# Substitutions in an antibody Fv against an Entamoeba nucleoplasmin-like protein

The target is a nucleoplasmin-like domain-containing protein from Entamoeba, and the sequence used here may represent a single domain of it. The modelled binding site consists mainly of β-strands, with some neighbouring loops.

Target sequence: MTAIQMYNKVIPCGNSVEFKDIEDGVSLFIKNIALFPTKEGDGYAQLYIYENEQKIMLYRLDEQTIPNQVCTMTLIEKGKSKELFIEGKGQVQLTGYLV

Starting antibody Fv: VH: QVQLVQSGAEVKKPGASVKVSCKGSGYTFTGYTIHWVRQAPGQRLEWIGEINPGAGIIYYNQKFKGRVTLTVDISASTAYMELSSLRSEDTAVYYCAREDFDESSGSRRYVWGQGTLVTVSS VL: DVVMTQSPLSLPVTPGEPASISCRSSQSVQDSNGNNYLNWYLQKPGQSPQLLIYGASNRASGVPDRFSGSGSGTDFTLKISRVEAEDVGVYYCMQTLEVPLTFGQGTKVEIK

Modelled complex:
């Protein structure tokens, strides 16, 4: 039985996270996404992937109205998406576990 | 006894590529992110990128994007860093490091490999 | 990128005397729970970096009591209460909050 392991990373907006299809790898299950406060108070983030060359918007966060998404269960399956894009202003913390 | 053992020193000519290996032992390889860091002579440590071998999640320092490739071989518990189009300023000691994130204490600690000297000279 | 700035860059010390190294970040390395993602390392010649302090103020296992860390947010300090001969080397601060991970320039501590 493999223990469930946490993934936690803070990524500046304007970047992306690459996913390689690794034999015997696992999937990422996103548990929480949080947008850190900015000095100007106008941070925002859009997180999306491409699937079958179609843009799929997963989340939109706004520092003033929706600064985080708790209880969100998004499975990024191995081999399904090549990249998670994080656009906007500020820094985004991704918390999840590997399955 | 978490341990990271890296491949031996390399001497390369400008324009070539180098691939450094980092074999992990004493832990579940797929559960921990591996970072790559380098240190040129007399310079500060510089982060190259990271890969989570379980999920295949990769993040590159933008300075190296396009020249660096991070890969893993899960069956061999080994991570690889390949740097292409080498220049003399790429001469450095290259380290792998395993991230240990402790959410309860809010800390990140690292277990370091022994380092691999890559020398780029004509 | 979070820029880490150390001072001084060179620190000659007399054995038995205190030493203090400053590290400043260009933006906060503190999370919403108040945790500071700041580590201190000592790198001796020919060796990998050795962890001294994590989370700004926690001494790593096996690190002597003469080493202490303090600070929060953007301003951090490493202190050595009485410098010993084995403490010579280059000391680095490292922020571990966000990618890219970044290091200070280093502070070379040497005897005399």
């Amino acid at each position: 039985m493999t223990a469930i392991q946490m993934y936690n990373k803070v990524i500046p907006c304007g970047n992306s996270v690459e996913f390689k299809d690794i034999e015997d790898g696992v999937s990422l299950f996103i548990k929480n996404i949080a947008l850190f406060p900015t000095k100007e108070g106008d941070g925002y983030a859009q997180l999306y992937i491409y699937e079958n060359e179609q843009k799929i918007m997963l989340y939109r966060l706004d520092e003033q109205t929706i600064p985080n998404q708790v209880c969100t269960m998004t499975l990024i399956e191995k081999g399904k998406s090549k990249e998670l894009f994080i656009e906007g202003k500020g820094q985004v913390q991704l918390t999840g576990y590997l399955v | 006894q978490v341990q990271l053992v890296q491949s031996g020193a390399e001497v390369k000519k400008p324009g070539a590529s180098v691939k450094v290996s980092c074999k992990g032992s004493g832990y579940t390889f797929t559960g921990y992110t591996i970072h790559w860091v380098r240190q040129a002579p007399g310079q500060r440590l510089e982060w190259i990128g990271e890969i989570n071998p379980g999920a295949g999640i990769i993040y590159y320092n933008q300075k190296f994007k396009g020249r660096v490739t991070l890969t893993v071989d899960i069956s061999a518990s080994t991570a690889y860093m390949e740097l292409s189009s080498l220049r003399s300023e790429d001469t450095a000691v290259y380290y792998c490091a395993r991230e240990d994130f402790d959410e309860s204490s809010g800390s990140r600690r690292y277990v370091w490999g022994q380092g691999t000297l890559v020398t780029v000279s004509s | 990128d979070v820029v880490m700035t150390q001072s001084p860059l060179s620190l000659p010390v007399t054995p038995g005397e205190p030493a203090s190294i400053s590290c400043r970040s260009s933006q906060s390395v503190q999370d919403s729970n108040g945790n500071n993602y700041l580590n201190w390392y000592l790198q001796k010649p020919g060796q990998s970096p050795q962890l001294l302090i994590y989370g700004a103020s926690n001494r790593a296992s096996g690190v002597p009591d003469r080493f202490s860390g303090s600070g929060s947010g953007t301003d951090f300090t490493l202190k050595i209460s009485r410098v010993e001969a084995e403490d010579v080397g280059v000391y680095y601060c490292m922020q571990t909050l966000e990618v890219p991970l970044t290091f200070g320039q280093g502070t070379k501590v040497e005897i005399k």

All structures and binding outcomes here are computed predictions, and none comes from an experiment. The prefixes H: and L: mark the antibody's heavy and light chains, and target residues have no prefix. Numbering runs sequentially along each chain rather than following an antibody scheme.

In the starting model, CDR-H2 forms backbone hydrogen bonds with target Glu18, Lys20 and Val26, while CDR-L3 forms one with Val10. H:Glu50 and H:Glu99 make salt bridges to target Lys9. Each candidate is built from and compared with the working design, the best sequence so far.

## H:Ile58Lys

H:Ile58Lys is predicted to destabilize the complex severely. The original isoleucine in CDR-H2 rests against target Lys20 while its backbone hydrogen-bonds to that of Glu18. The candidate cannot be placed reliably on the target, but repulsion between neighbouring lysines is a plausible cause. Isoleucine stays.

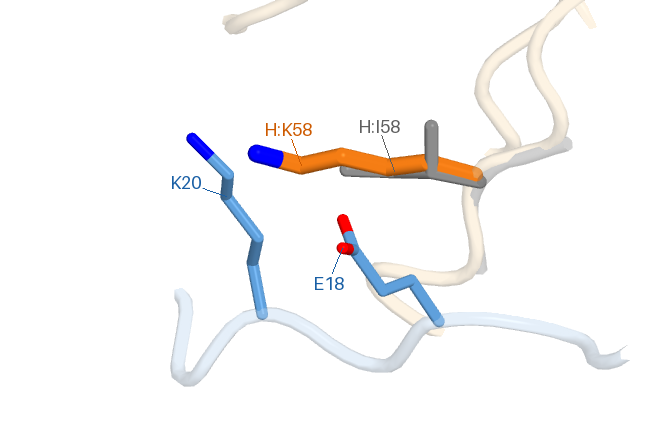
H:Ile58Lys overlaid on the working design's pose, with the old side chain in gray, the new one in orange, and target Glu18 and Lys20 in blue. Only one of the repeated predictions is pictured each time, with dashes for its possible hydrogen bonds; the text follows the consensus of the predictions, so the two can differ.

## H:Arg108His

H:Arg108His is predicted to be neutral. In CDR-H3, arginine hydrogen-bonds to the backbone and side chain of target Asn8, but also lies near the positive Lys9. Histidine only grazes Asn8, while L:Glu98 gains contacts with target Pro12 and Gln91. Those gains and reduced repulsion may offset the lost bonds. The working design is unchanged.

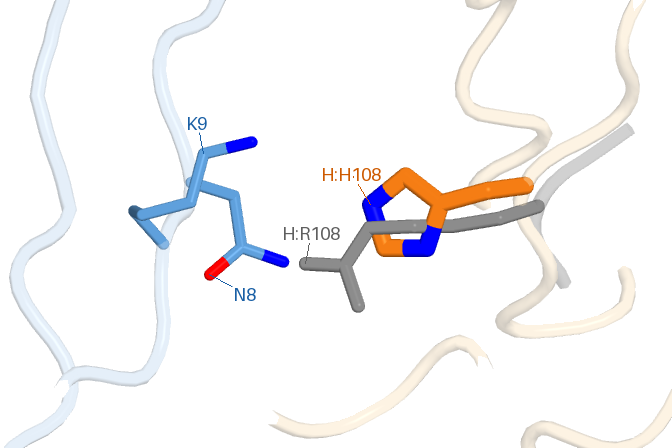
H:Arg108His beside target Asn8 and Lys9.

## H:Ile57Arg

With H:Ile57Arg, predicted binding is much weaker. This CDR-H2 isoleucine nestles among target Tyr7, Phe19 and Leu28. No dependable arrangement emerges for arginine, whose charge would probably be costly to bury in such a hydrophobic patch. The substitution is dropped.

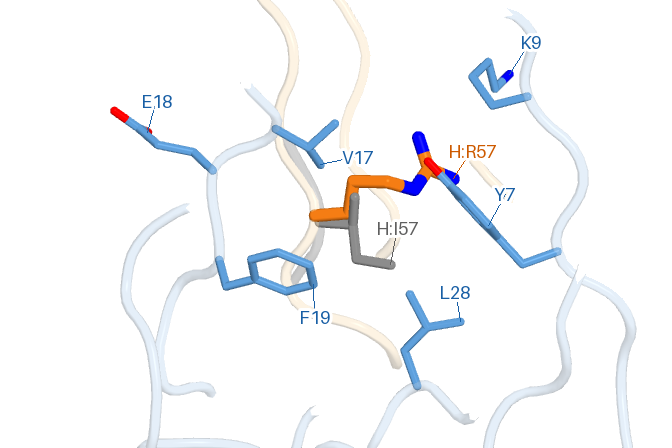
H:Ile57Arg superimposed on the working design's pose, near target Tyr7, Phe19 and Leu28.

## H:Ala55Asp

H:Ala55Asp scores far below the working design. The small CDR-H2 alanine lightly brushes target Lys20, Val26 and Leu98. The candidate's placement is uncertain, but putting a carboxylate beside nonpolar side chains may cost more than any attraction to Lys20 returns. Alanine is retained.

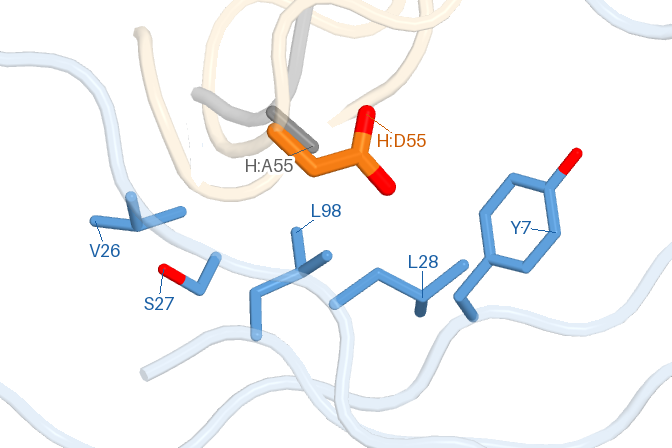
H:Ala55Asp overlaid on the working design's pose, near target Val26, Leu28 and Leu98.

## L:Glu98Lys

The charge reversal L:Glu98Lys is predicted to be strongly deleterious. The CDR-L3 glutamate lies against target Val10, and the lysine candidate has no trustworthy modelled position. There is no salt bridge to lose here, so the contacts do not explain the size of the effect. Glutamate stays.

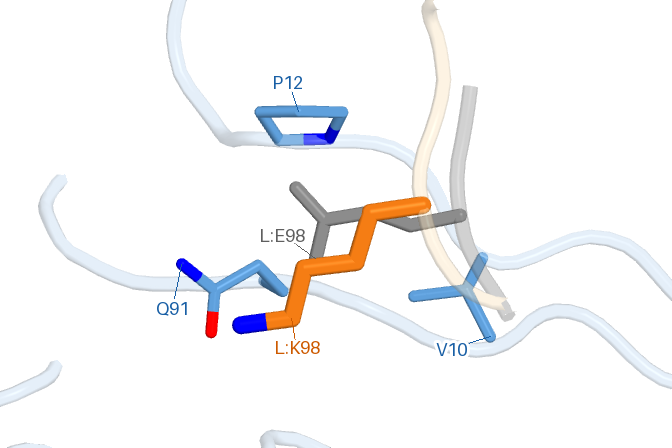
L:Glu98Lys laid onto the working design's pose, with target Val10, Pro12 and Gln91.

## H:Phe101Met and H:Arg108Met

Together, H:Phe101Met and H:Arg108Met are predicted to weaken binding. Both original CDR-H3 residues engage target Asn8, phenylalanine through packing and arginine through hydrogen bonds. Methionine offers neither a flat ring nor a side-chain hydrogen-bond donor, which may matter. However, the new geometry is uncertain and neither substitution can be blamed alone. The pair is set aside.

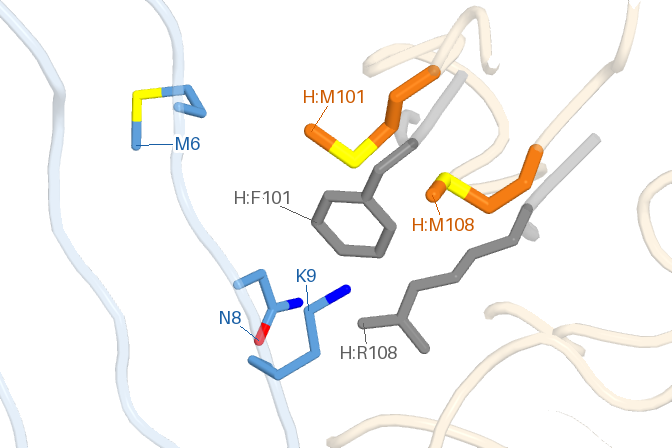
H:Phe101Met and H:Arg108Met with target Met6, Asn8 and Lys9.

## H:Ile58Val and H:Tyr59Gly

Combining H:Ile58Val with H:Tyr59Gly is predicted to destabilize the complex greatly. In CDR-H2, the isoleucine contacts target Lys20, while the tyrosine covers Ile11 and Asn15 and hydrogen-bonds to the latter. The candidate finds no convincing fit. Losing side-chain surface and loosening the backbone could both contribute, but the substitutions' effects cannot be separated. Neither is kept.

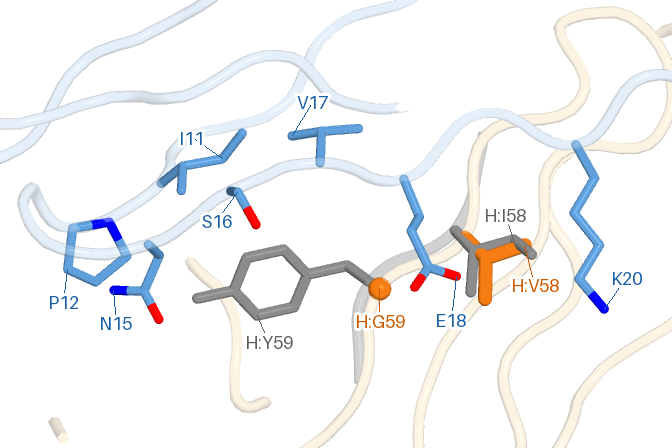
H:Ile58Val and H:Tyr59Gly overlaid on the working design's pose, near target Ile11, Asn15, Glu18 and Lys20.

## L:Val99Gly

L:Val99Gly is predicted to be beneficial. The CDR-L3 valine sits against target Lys9 and Ile11 and shares a backbone hydrogen bond with Val10, whereas glycine merely skims Val10 and Pro12. Elsewhere, H:Gln62 gains a hydrogen bond to the backbone of target Gly14, and H:Tyr59 loses its bond to Asn15. These changes do not readily explain the improvement. Glycine enters the working design.

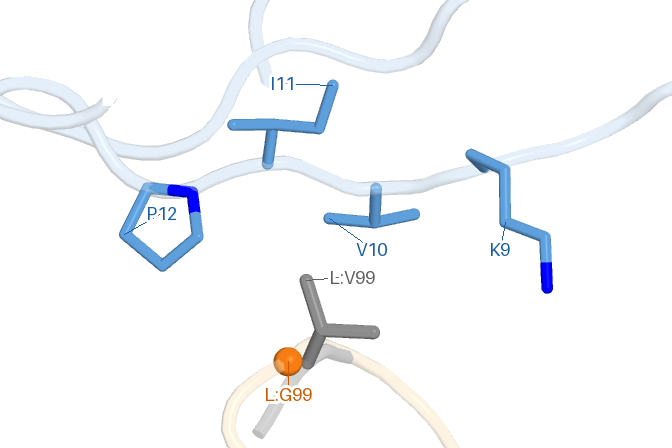
L:Val99Gly alongside target Lys9, Val10, Ile11 and Pro12.

## L:Gly99Leu

At the same position, L:Gly99Leu is predicted to strengthen binding. Leucine restores the packing against target Lys9 and the backbone bond to Val10 that glycine lacks. H:Asn52 now hydrogen-bonds to target Gln5, H:Ala55 meets Leu98, and H:Tyr59 regains its bond to Asn15. The H:Gln62 bond disappears, as does a contact between H:Val72 and target Ile22.

Because glycine scores above valine, size alone cannot account for the order. Valine branches right beside the backbone, which perhaps suits this loop less well. Leucine is carried forward.

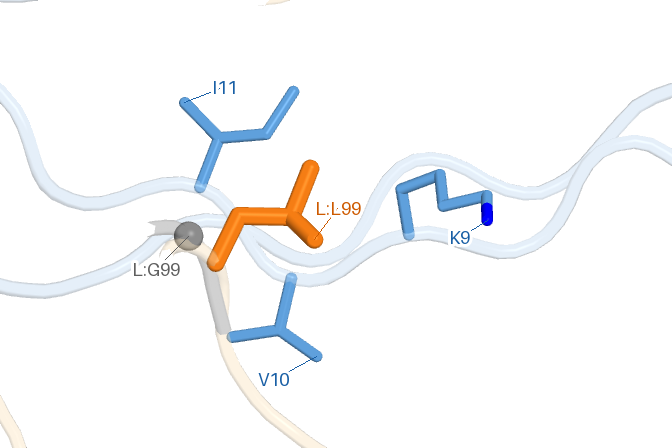
L:Gly99Leu alongside target Lys9, Val10 and Ile11.

## H:Arg108Asp

Predicted binding is weaker with H:Arg108Asp. Arginine's hydrogen bonds to target Asn8 vanish, and aspartate makes no lasting contact despite the nearby positive Lys9. Since histidine is tolerated without those bonds, the penalty may reflect lost reach or a negative charge near the antibody glutamates already paired with Lys9. Arginine remains.

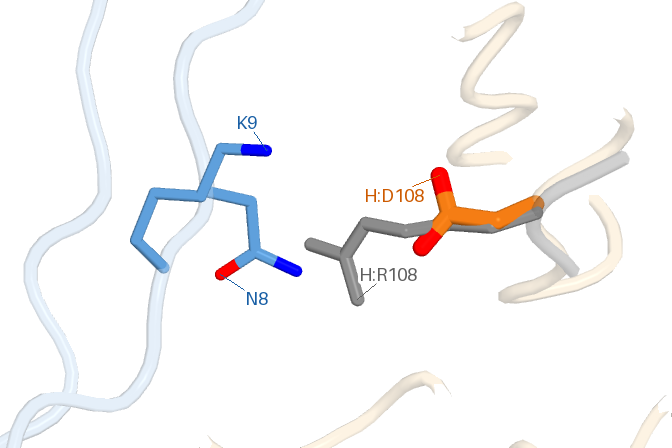
H:Arg108Asp with target Asn8 and Lys9.

## L:Leu97Trp

L:Leu97Trp scores below the working design. This CDR-L3 leucine currently touches target Val10. Tryptophan reaches Phe36 as well, and H:Ile74 gains contact with target Glu23. However, hydrogen bonds from H:Asn52 to Gln5 and H:Gly54 to Val26 are lost, along with H:Tyr59 packing against Ser16. The bulky ring may shift the antibody at the expense of CDR-H2. Leucine is kept.

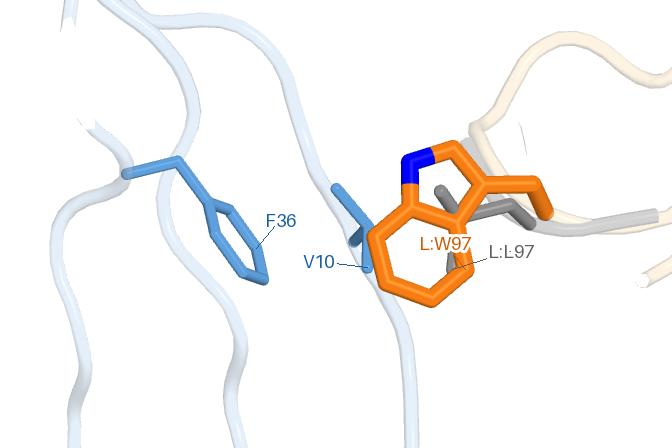
L:Leu97Trp beside target Val10 and Phe36.

## H:Tyr59Arg

H:Tyr59Arg is predicted to weaken binding sharply. In the working design, tyrosine spans target Ile11, Asn15, Ser16 and Val17 and hydrogen-bonds to Asn15. The arginine candidate cannot be positioned with confidence. A flexible, charged chain is probably a poor replacement for a ring on this partly nonpolar surface, and it is not adopted.

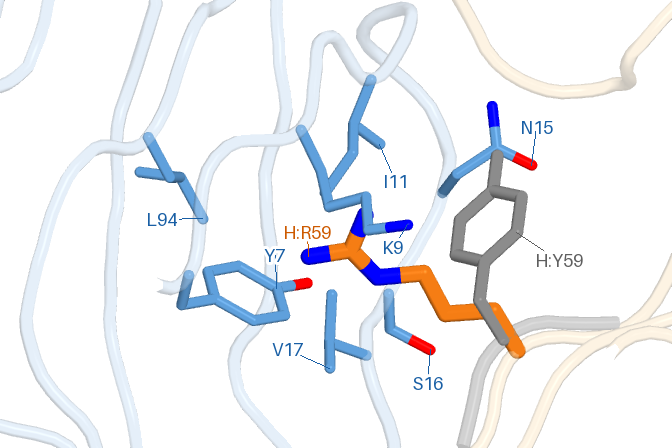
H:Tyr59Arg superimposed on the working design's pose, near target Ile11, Asn15, Ser16 and Val17.

## H:Tyr59His

H:Tyr59His is predicted to be highly deleterious. Again, the model gives no reliable complex. Histidine is aromatic, but being smaller and more polar, it may be unable to cover target Ile11 and Val17 while also reaching Asn15. Tyrosine stays.

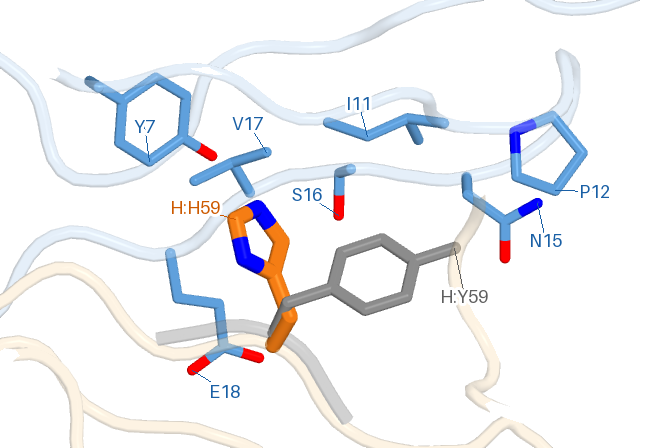
H:Tyr59His laid onto the working design's pose, near target Ile11, Asn15, Ser16 and Val17.

## H:Gly54Leu and L:Glu98Ile

The pair H:Gly54Leu and L:Glu98Ile is predicted to stabilize the complex. In CDR-H2, glycine's backbone bond to target Val26 gives way to leucine packing against Val26 and Leu98. In CDR-L3, glutamate touches target Val10 and Gln91, whereas isoleucine touches Val10 and Phe36. L:Gln27 also gains a hydrogen bond to Gln91, and L:Leu97 reaches Phe36.

Better hydrophobic matching is a likely explanation, although neither substitution can be credited alone. Both join the working design.

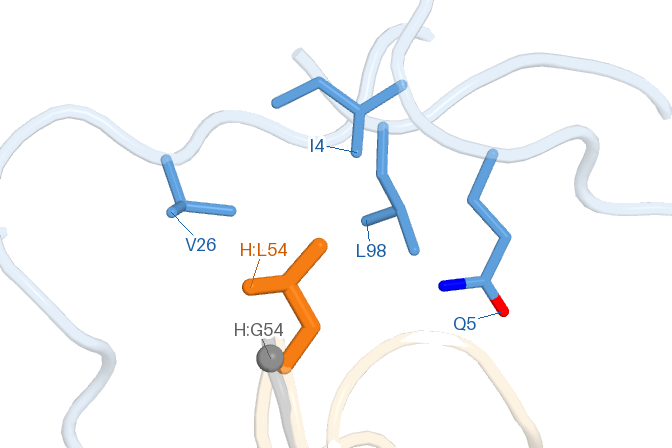
H:Gly54Leu with target Ile4, Gln5, Val26 and Leu98.

## L:Ile98Asp

With L:Ile98Asp, predicted binding is far weaker. Isoleucine's packing against target Val10 and Phe36 is replaced by glancing contact with Val10 and Gln91. Aspartate is probably too short and polar for this patch. Given the lysine result, neither charge appears helpful in itself, and glutamate may manage through the packing of its stem. Isoleucine is retained.

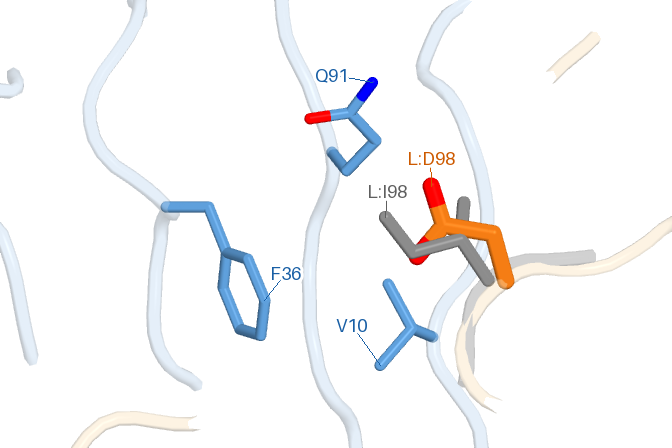
L:Ile98Asp beside target Val10, Phe36 and Gln91.

## The final design

The best design carries H:Gly54Leu, L:Glu98Ile and L:Val99Leu relative to the start. Its predicted binding is much stronger, and its interface is modelled with moderate confidence.

Final sequence: VH: QVQLVQSGAEVKKPGASVKVSCKGSGYTFTGYTIHWVRQAPGQRLEWIGEINPLAGIIYYNQKFKGRVTLTVDISASTAYMELSSLRSEDTAVYYCAREDFDESSGSRRYVWGQGTLVTVSS VL: DVVMTQSPLSLPVTPGEPASISCRSSQSVQDSNGNNYLNWYLQKPGQSPQLLIYGASNRASGVPDRFSGSGSGTDFTLKISRVEAEDVGVYYCMQTLILPLTFGQGTKVEIK

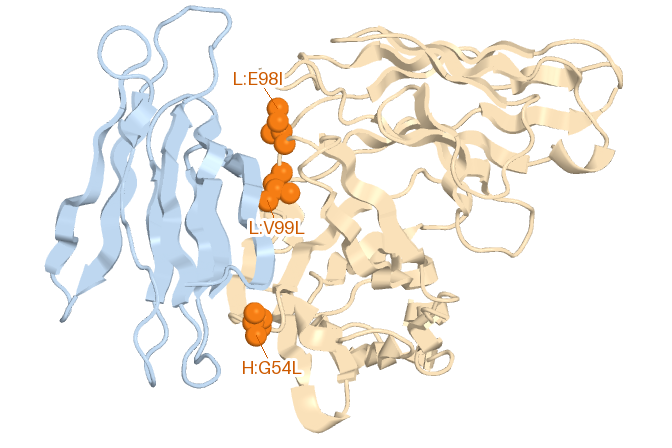
The final complex, with the target in pale blue, the antibody in pale orange, and side chains that differ from the start as orange spheres.

## What this target wants from a binder

The predictions favor backbone pairing supported by well-fitted nonpolar side chains. In CDR-H2, H:Gly56 and H:Ile58 bond to the backbones of target Lys20 and Glu18, H:Ile57 lies against Tyr7 and Phe19, and H:Tyr59 supplies a large ring and a hydrogen bond at Ile11 and Asn15. A small residue suits H:55, and leucine at H:54 is favored together with isoleucine at L:98.

In CDR-L3, the favored side chains are aliphatic: L:Leu97 and L:Ile98 cover target Val10 and Phe36, and L:Leu99 rests against Lys9. H:Glu50 and H:Glu99 keep their salt bridges to Lys9, although no candidate tests them. H:Phe101 and H:Arg108 engage target Asn8, with histidine tolerated in place of the arginine.

The predictions disfavor positive charge at H:57 and H:58, arginine or histidine at H:59, aspartate at H:55 or H:108, lysine or aspartate at L:98, and tryptophan at L:97. A nearby opposite charge or an extra local contact does not guarantee stronger predicted binding, so each substitution is best judged across the whole interface.